The starting design was a 123-residue nanobody (VHH) directed against an antibiotic biosynthesis monooxygenase from Actinomycetes.

Target sequence: MSLVVVATMVPKPEFRDDVIATLEDVIARVHAEDAGCEVYSLNEGPDRLVMIEKWASPEDLQAHSTSPAFQALTAALEGKMAQDMDVQILQPHPAGTPGQGQV

Starting design: QLQLQESGPGLVKPSETLSLTCTVSGGSIRVFYVNWGWIRQPPGKGLEWIGHINFNGPSKYNPSLENRVTISVDTSKNQFSLKLSSVTAADTAVYYCARVLALALGNFIELVRGQGTLVTVSS

Folding the sequences together gives this model.
């Protein structure tokens, strides 16, 4: 079954641009390397950054969480966050059109 | 291949604390997006979830047990543990450790389960 992930990062203000640059590099790696990645997108809020993700299976998300790309991300973010990352793993609930009613 | 192995005393006296350790091999306990949990099955009954924890926190416990249960992680030993205080004969069960995906709705998907260890609560 597919899974949707919403991951919220709150970087320390002095590291926000650095974290964005790191995420841009990691996104490229995830798209190229991590099997089952259907969406892996960065979204900016005022004091936070939000990843919206879709994975083809629980096994694919599990593999991503230990992938070289993700491990490089967590290593690069060490010491740069104002609070712990918040991760919500969600079940899709399709409704309406396929293009508008699901991630 | 990731494996989970329970260890600890098989016999615990009433009113004491049941203490179990799960050793993770073939992979790291520091796995982002997964939680490490404990399940039990009393003789002749169904499975009952006890709780789970991320290596980074936080923990979530079955409300019926939460005042007696603590789950902890020791990343340096690649282990996580269960302590269940004030046990009675009703706590006699096969105890399993597990790796799970904890969904935001409160349910979870079991990814890997250990072999299980019987703990008997008896005088």
């Amino acid at each position: 079954m597919s899974l949707v992930v919403v991951a919220t990062m709150v970087p320390k203000p002095e590291f926000r641009d650095d974290v964005i640059a790191t995420l841009e590099d990691v996104i490229a790696r995830v798209h190229a390397e991590d099997a089952g990645c259907e969406v892996y997108s960065l979204n900016e809020g005022p004091d936070r950054l939000v990843m919206i993700e879709k994975w083809a299976s629980p096994e694919d998300l599990q593999a991503h969480s230990t992938s070289p790309a993700f491990q490089a991300l967590t290593a690069a973010l060490e010491g740069k966050m104002a609070q712990d990352m918040d991760v919500q793993i969600l079940q899709p609930h399709p409704a309406g059109t396929p293009g508008q009613g699901q991630v | 291949q990731l494996q989970l192995q329970e260890s600890g005393p098989g016999l615990v006296k009433p009113s004491e604390t049941l203490s179990l350790t799960c050793t993770v091999s073939g992979g790291s306990i520091r796995v982002f997006y997964v939680n490490w949990g404990w399940i039990r099955q009393p003789p002749g009954k169904g499975l009952e979830w006890i709780g789970h924890i991320n290596f980074n926190g936080p923990s979530k416990y079955n409300p019926s047990l939460e005042n007696r249960v603590t789950i902890s992680v020791d990343t340096s030993k690649n282990q996580f543990s269960l302590k269940l205080s004030s046990v009675t004969a009703a706590d006699t069960a096969v105890y399993y450790c597990a790796r799970v995906l904890a969904l935001a709705l409160g349910n979870f998907i079991e990814l890997v389960r250990g072999q299980g260890t019987l703990v008997t609560v008896s005088s």

Residues were numbered sequentially along each chain, without an antibody numbering scheme. All structures and binding effects were computed, and none was measured.

The binder sat on the target through two loops. In CDR1, Val31 rested on target Thr66 and Phe32 on target Phe70 and Met85, while Tyr33 lay among target Val5, Leu61, His64, Ser65, Phe70 and Val87 and hydrogen-bonded to Glu53. In CDR3, Arg99 and Asn107 hydrogen-bonded to target Gln62 and Gln91, respectively, and the Ala104 backbone paired with that of target Ile89. Binder Leu101, Leu103 and Ile109 together covered target Met1, Pro58, Ile89 and Gln91.

## Variant 1: Phe32Ile

Binder phenylalanine 32, which lay against target Phe70 and Met85, was changed to isoleucine. The substitution appeared neutral for predicted binding and was not kept. Ile32 retained target Phe70 and exchanged Met85 for Val87, so one hydrophobic contact probably made up for another.

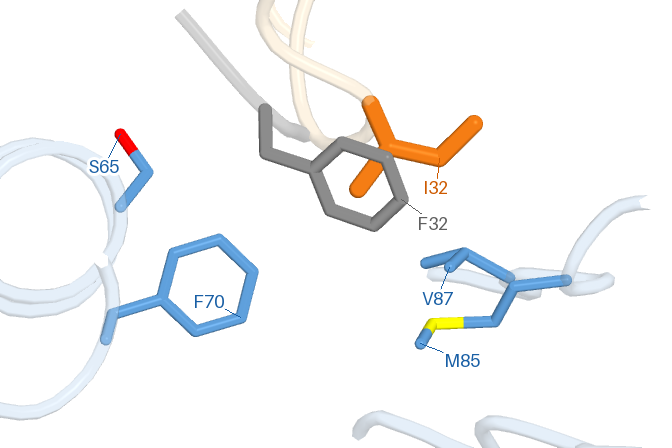
Phe32Ile, with the old side chain in gray, the new one in orange, and target Ser65, Phe70, Met85 and Val87 in blue. Dashes in these pictures mark polar contacts in a single prediction; the discussion ignores those that don't recur across predictions.

## Variant 2: Val34Leu

In CDR1, valine 34, which only grazed target Gln62, was changed to leucine. The variant gained substantially in predicted affinity and became the running best. Leu34 and binder Val31 both now rested on target Ser65, although Tyr33 lost its contact with target His64. The extra carbon plausibly let leucine reach a helix surface that valine could not.

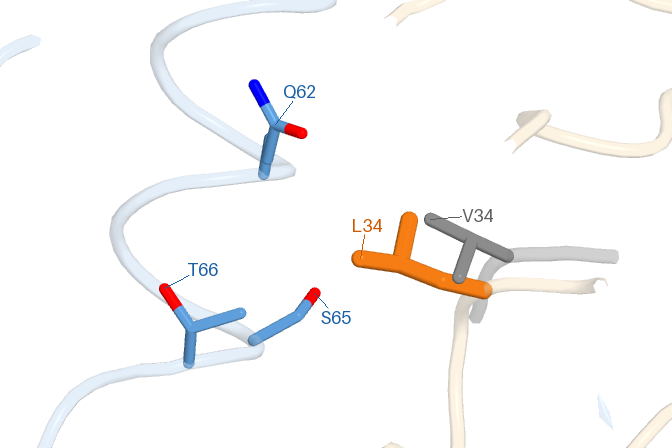
Val34Leu with target Gln62, Ser65 and Thr66.

## Variant 3: Asn56Arg

Asparagine 56, a CDR2 residue without a lasting target contact, was changed to arginine. The variant was predicted to engage the target about as strongly as the running best did, and was set aside. Arg56 merely brushed target Asp84 and Met85, apparently too loosely to form a useful charge pair with the aspartate.

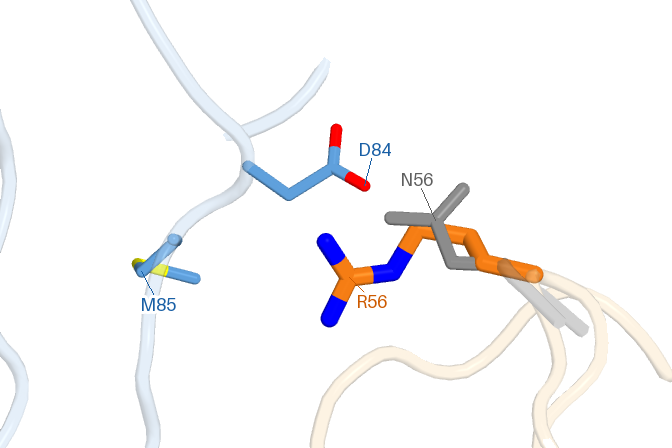
Asn56Arg with target Asp84 and Met85.

## Variant 4: Leu101Ile

In CDR3, leucine 101, which by now touched target Leu3, Leu61 and Ile89, was changed to isoleucine. The computed result was an improvement, and it was carried forward. Ile101 exchanged target Leu61 for Pro58, while binder Tyr33 gained target Ala7 and binder Ile109 gained target Leu3. Branching closer to the backbone may have fitted this hydrophobic patch better and helped both loops settle.

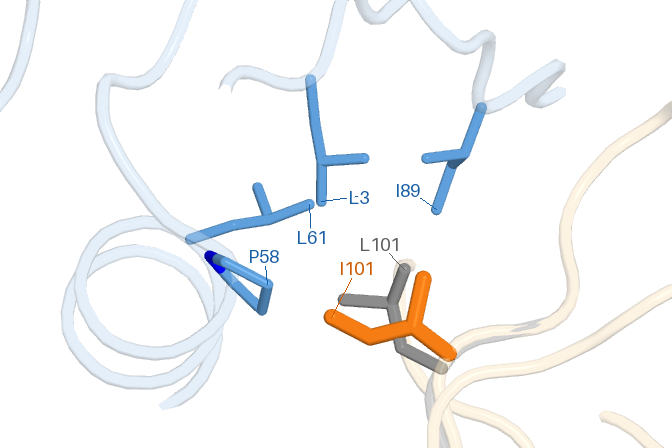
Leu101Ile among target Leu3, Pro58, Leu61 and Ile89.

## Variant 5: Leu111Val

Binder leucine 111, which leaned on target Gln62, was changed to valine. In terms of predicted binding, this was a step backward from the running best. Val111 still touched the same glutamine, so the contacts did not explain the loss, though a shorter side chain may have covered it less well.

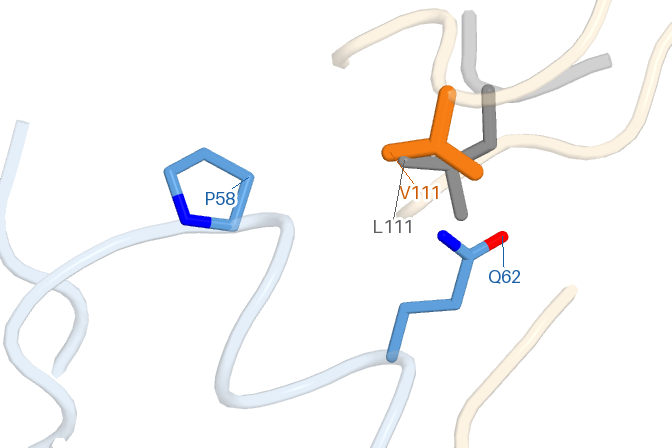
Leu111Val with target Pro58 and Gln62.

## Variant 6: Ala104His

Binder alanine 104, whose backbone hydrogen-bonded to that of target Ile89, was changed to histidine. The variant was expected to bind more weakly than the running best. His104 preserved the bond and added contact with target Leu90, but binder Phe32 lost target Met85. A bulky ring beside the target strand may have shifted the binder unfavorably.

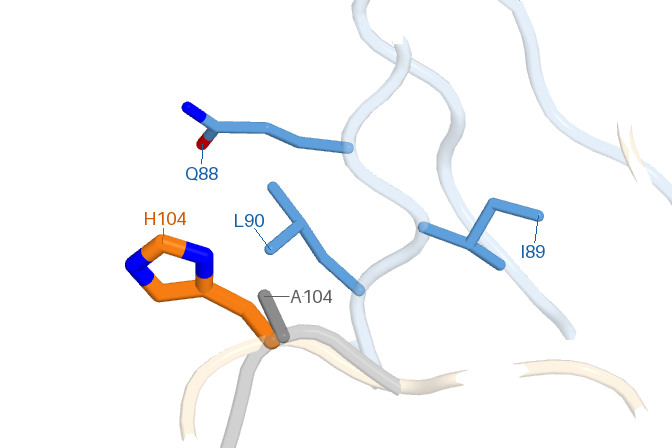
Ala104His beside target Gln88, Ile89 and Leu90.

## Variant 7: Tyr33Thr

Binder tyrosine 33, which filled a largely hydrophobic pocket and hydrogen-bonded to target Glu53, was changed to threonine. Predicted binding seemed little affected, and tyrosine was retained. Thr33 gave up the pocket contacts for a hydrogen bond to target Ser65, which binder Leu34 no longer touched. The new bond may have compensated in part, but the contacts did not explain why so much packing was dispensable.

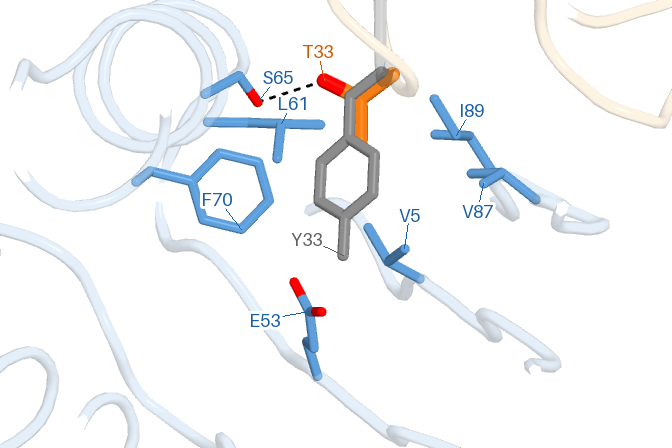
Tyr33Thr among target Val5, Glu53, Leu61, Ser65, Phe70, Val87 and Ile89.

## Variant 8: Arg99Lys

Binder arginine 99, which lay against target Gln62 and hydrogen-bonded to it, was changed to lysine. The variant suffered a large loss of predicted affinity. Lys99 kept a hydrogen bond but not the packing. In CDR1, Phe32 gained target Phe70, but Tyr33 lost packing against target Ala7 and Glu53, and Leu34 against target Ser65. Since charge was conserved, arginine's broad, flat guanidinium group was probably what mattered.

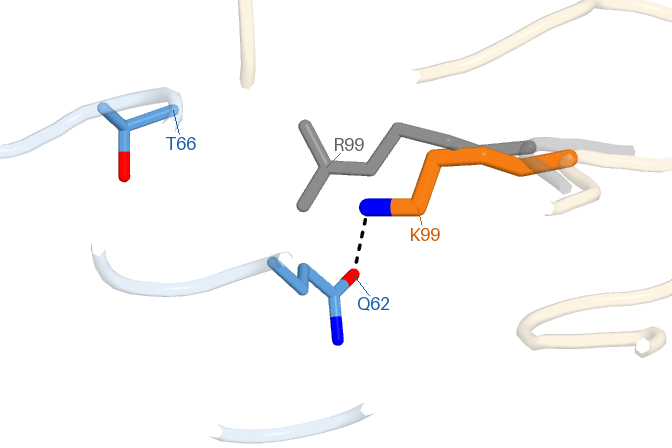
Arg99Lys with target Gln62 and Thr66.

## Variant 9: Ala104Gly

Binder alanine 104, the backbone partner of target Ile89, was changed to glycine. As modelled, the variant engaged the target less strongly than the running best did. Gly104 lost the hydrogen bond and held no other stable contact. Glycine has the same backbone bonding groups, so its greater flexibility was the likely cause.

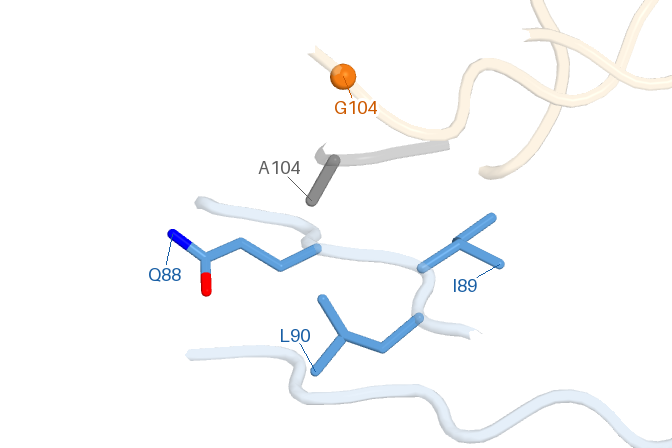
Ala104Gly beside target Gln88, Ile89 and Leu90.

## Variant 10: Leu105Pro

Binder leucine 105, in marginal contact with target Gln91, was changed to proline. The prediction was a severe setback. Pro105 made no persistent contact, and although binder Phe32 gained target Phe70, binder Tyr33, Leu34 and Leu103 lost target Ala7, Ser65 and Gln91, respectively. Proline restricts the backbone and lacks an amide hydrogen, so it may have distorted CDR3.

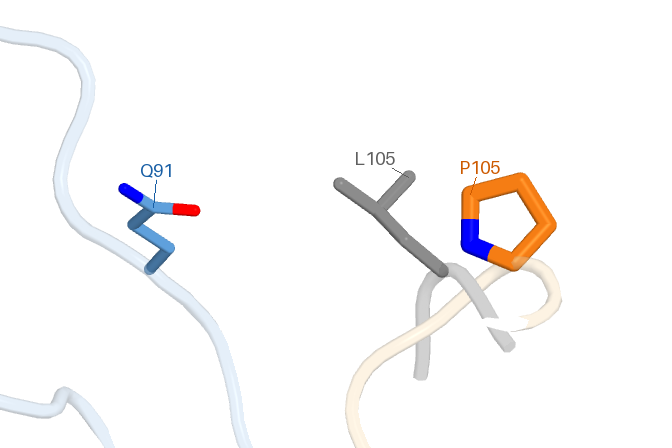
Leu105Pro with target Gln91.

## Variant 11: Leu111Ile

Binder leucine 111, still resting on target Gln62, was changed to isoleucine. Predicted binding fell behind that of the running best. Ile111 kept the glutamine contact, while binder Tyr33 lost target Ala7. Isoleucine matches leucine in size but branches early like valine, which suggested that shape mattered in both losses.

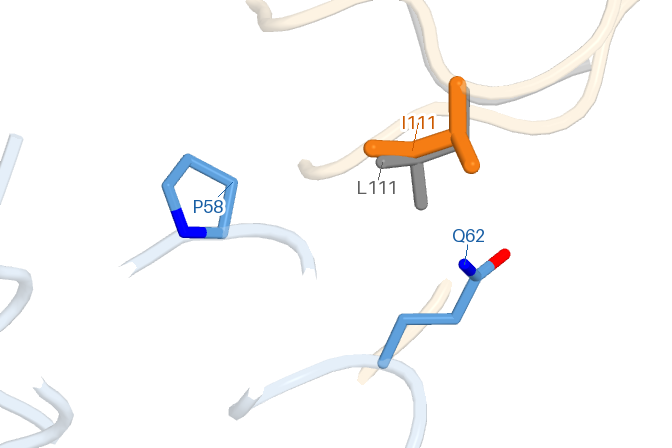
Leu111Ile with target Pro58 and Gln62.

## Variant 12: Leu111Tyr

The same neighbor of target Gln62, binder leucine 111, was changed to tyrosine. This variant was expected to bind far more weakly than the running best. It could not be placed reliably on the target, so no new contacts could be read. The ring may have been too large for a site that suited leucine.

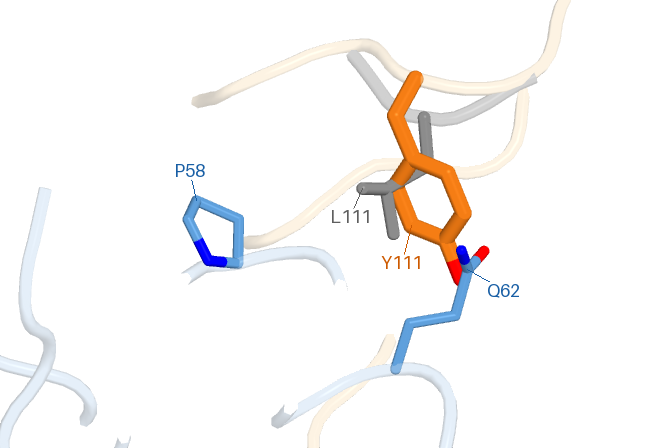
Leu111Tyr, laid onto the earlier design's pose, with target Pro58 and Gln62.

## Variant 13: Leu103Trp

Binder leucine 103, which lay across target Ile89 and Gln91, was changed to tryptophan. The substitution appeared to hurt predicted binding badly. No trustworthy arrangement of the complex emerged, so crowding of the target strand by the large indole ring remained only a plausible explanation.

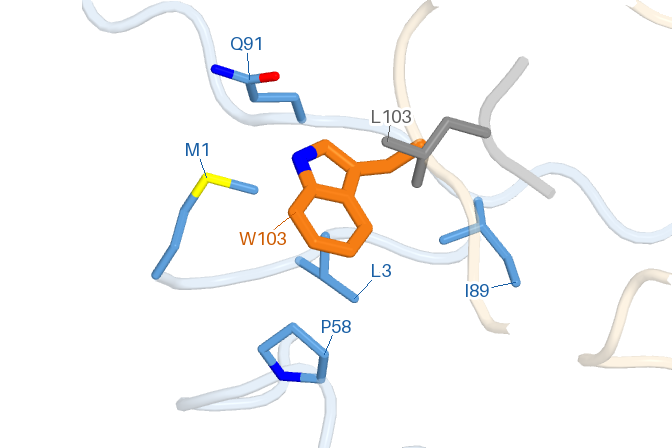
Leu103Trp with target Met1, Leu3, Pro58, Ile89 and Gln91.

## Variant 14: Phe32Val

Binder phenylalanine 32, which in the running best touched target Thr74 and Met85, was changed to valine. The variant gained predicted affinity and became the new running best. Val32 kept only target Thr74, while binder Leu111 gained target Pro58. The smaller residue may have let the binder seat better elsewhere, although its own contacts did not account for the gain.

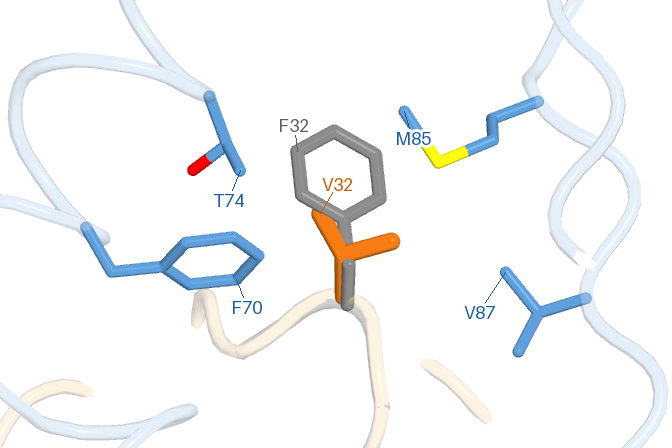
Phe32Val with target Phe70, Thr74, Met85 and Val87.

## Variant 15: Val32Ile

The binder's new valine 32, in contact with target Thr74, was changed to isoleucine. The variant was computed to engage the target about as strongly as the running best did, so valine stayed. Ile32 touched target Phe70 instead. Isoleucine had also matched phenylalanine in the starting design, so any preference for small size here was probably modest or dependent on the surrounding substitutions.

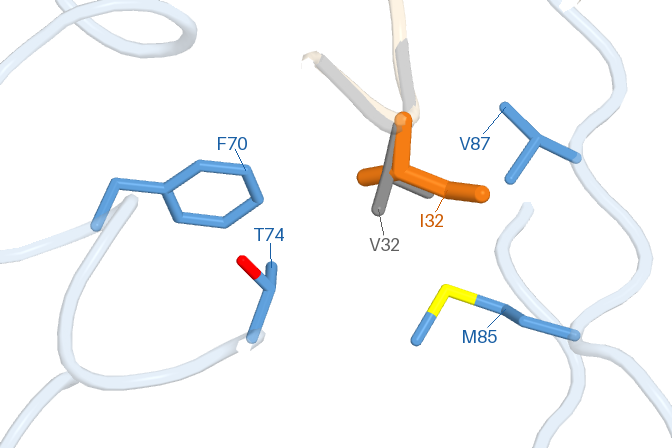
Val32Ile with target Phe70, Thr74, Met85 and Val87.

## Variant 16: Arg30Lys

Binder arginine 30, which formed a salt bridge with target Glu78, was changed to lysine. This amounted to a neutral change in predicted binding and was not adopted. The salt bridge gave way to a backbone hydrogen bond with target Gln71, while binder Val32 gained target Met85 and binder Leu111 lost target Pro58. These exchanges seemingly balanced out.

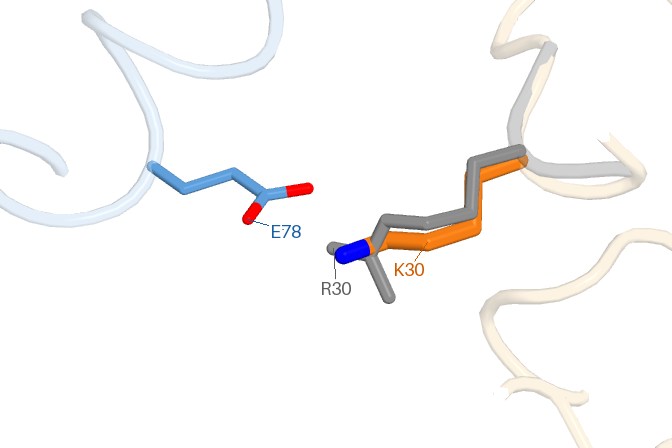
Arg30Lys with target Glu78.

## Variant 17: Leu105Thr

Binder leucine 105, which skimmed target Gln91, was changed to threonine. For modelled binding, this was a step down from the running best. Thr105 touched the glutamine just as lightly, but CDR1 contacts shifted. Binder Val32 moved from target Thr74 to Phe70 and Met85, and binder Leu34 gained target Gln62, while binder Arg30 and Tyr33 lost target Glu78 and Ala7, respectively. Like proline, threonine may have acted indirectly through the shape of CDR3.

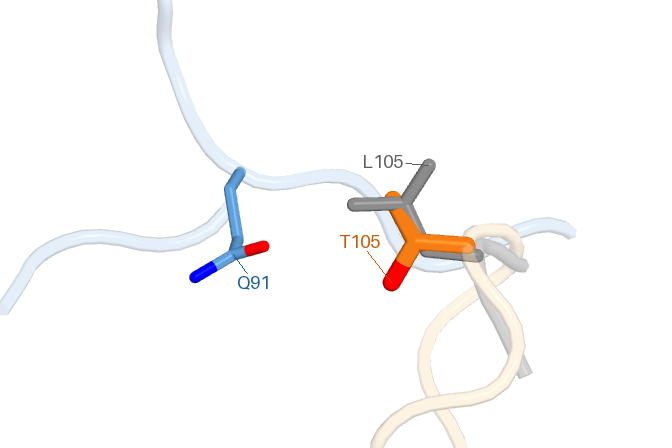
Leu105Thr with target Gln91.

## Variant 18: Val31Leu

Binder valine 31, which sat on target Ser65 and Thr66, was changed to leucine. The variant was expected to bind about as tightly as the running best and was not kept. Leu31 traded target Ser65 for Gln71, and binder Val32 gained target Phe70. The longer side chain apparently redistributed packing without improving it.

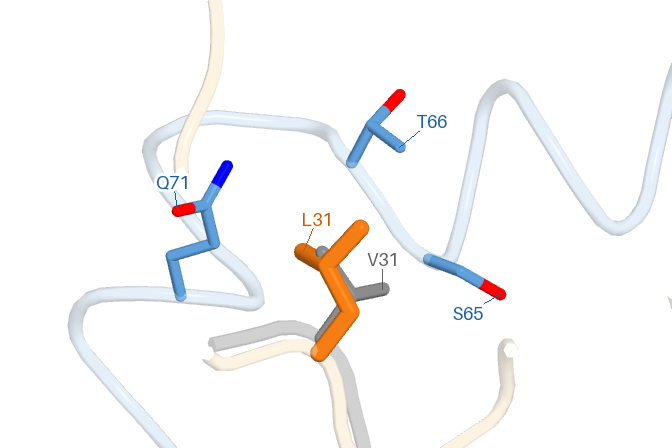
Val31Leu with target Ser65, Thr66 and Gln71.

## The final design and the target's preferences

The best design overall was variant 14, which combined valine 34 to leucine, leucine 101 to isoleucine and phenylalanine 32 to valine. It was predicted to bind far better than the starting design, and its interface was modelled with confidence.

Final design: QLQLQESGPGLVKPSETLSLTCTVSGGSIRVVYLNWGWIRQPPGKGLEWIGHINFNGPSKYNPSLENRVTISVDTSKNQFSLKLSSVTAADTAVYYCARVIALALGNFIELVRGQGTLVTVSS

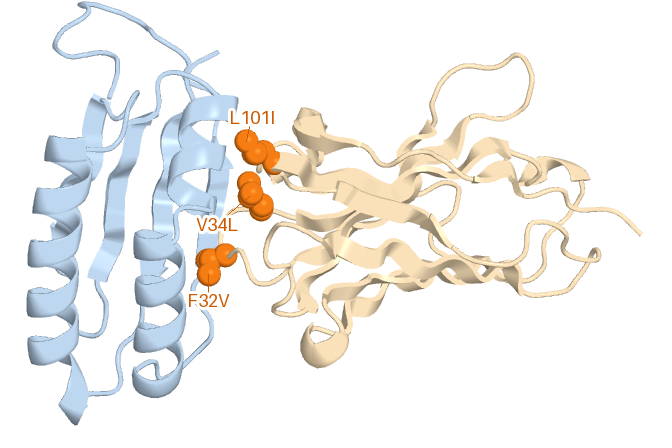
The final complex, with the target in pale blue, the binder in pale orange and the side chains that differ from the start as orange spheres.

The predictions favored closely fitted aliphatic side chains on the binder: leucine at 34 against target Ser65, isoleucine at 101 on target Leu3, Pro58 and Ile89, and valine over phenylalanine at 32. They also favored keeping binder Leu103 on the target strand, Ala104 paired with the backbone of target Ile89, and Arg99 and Leu111 against target Gln62. Binder Tyr33 made extensive contacts, yet threonine served about as well, and positions 30, 31 and 56 each tolerated the one alternative tried.

The changes to avoid, as computed, lay in CDR3: large rings at 103 or 111, early branching at 111, lysine at 99, histidine or glycine at 104, and proline or threonine at 105, where leucine was preferred even though it scarcely met the target.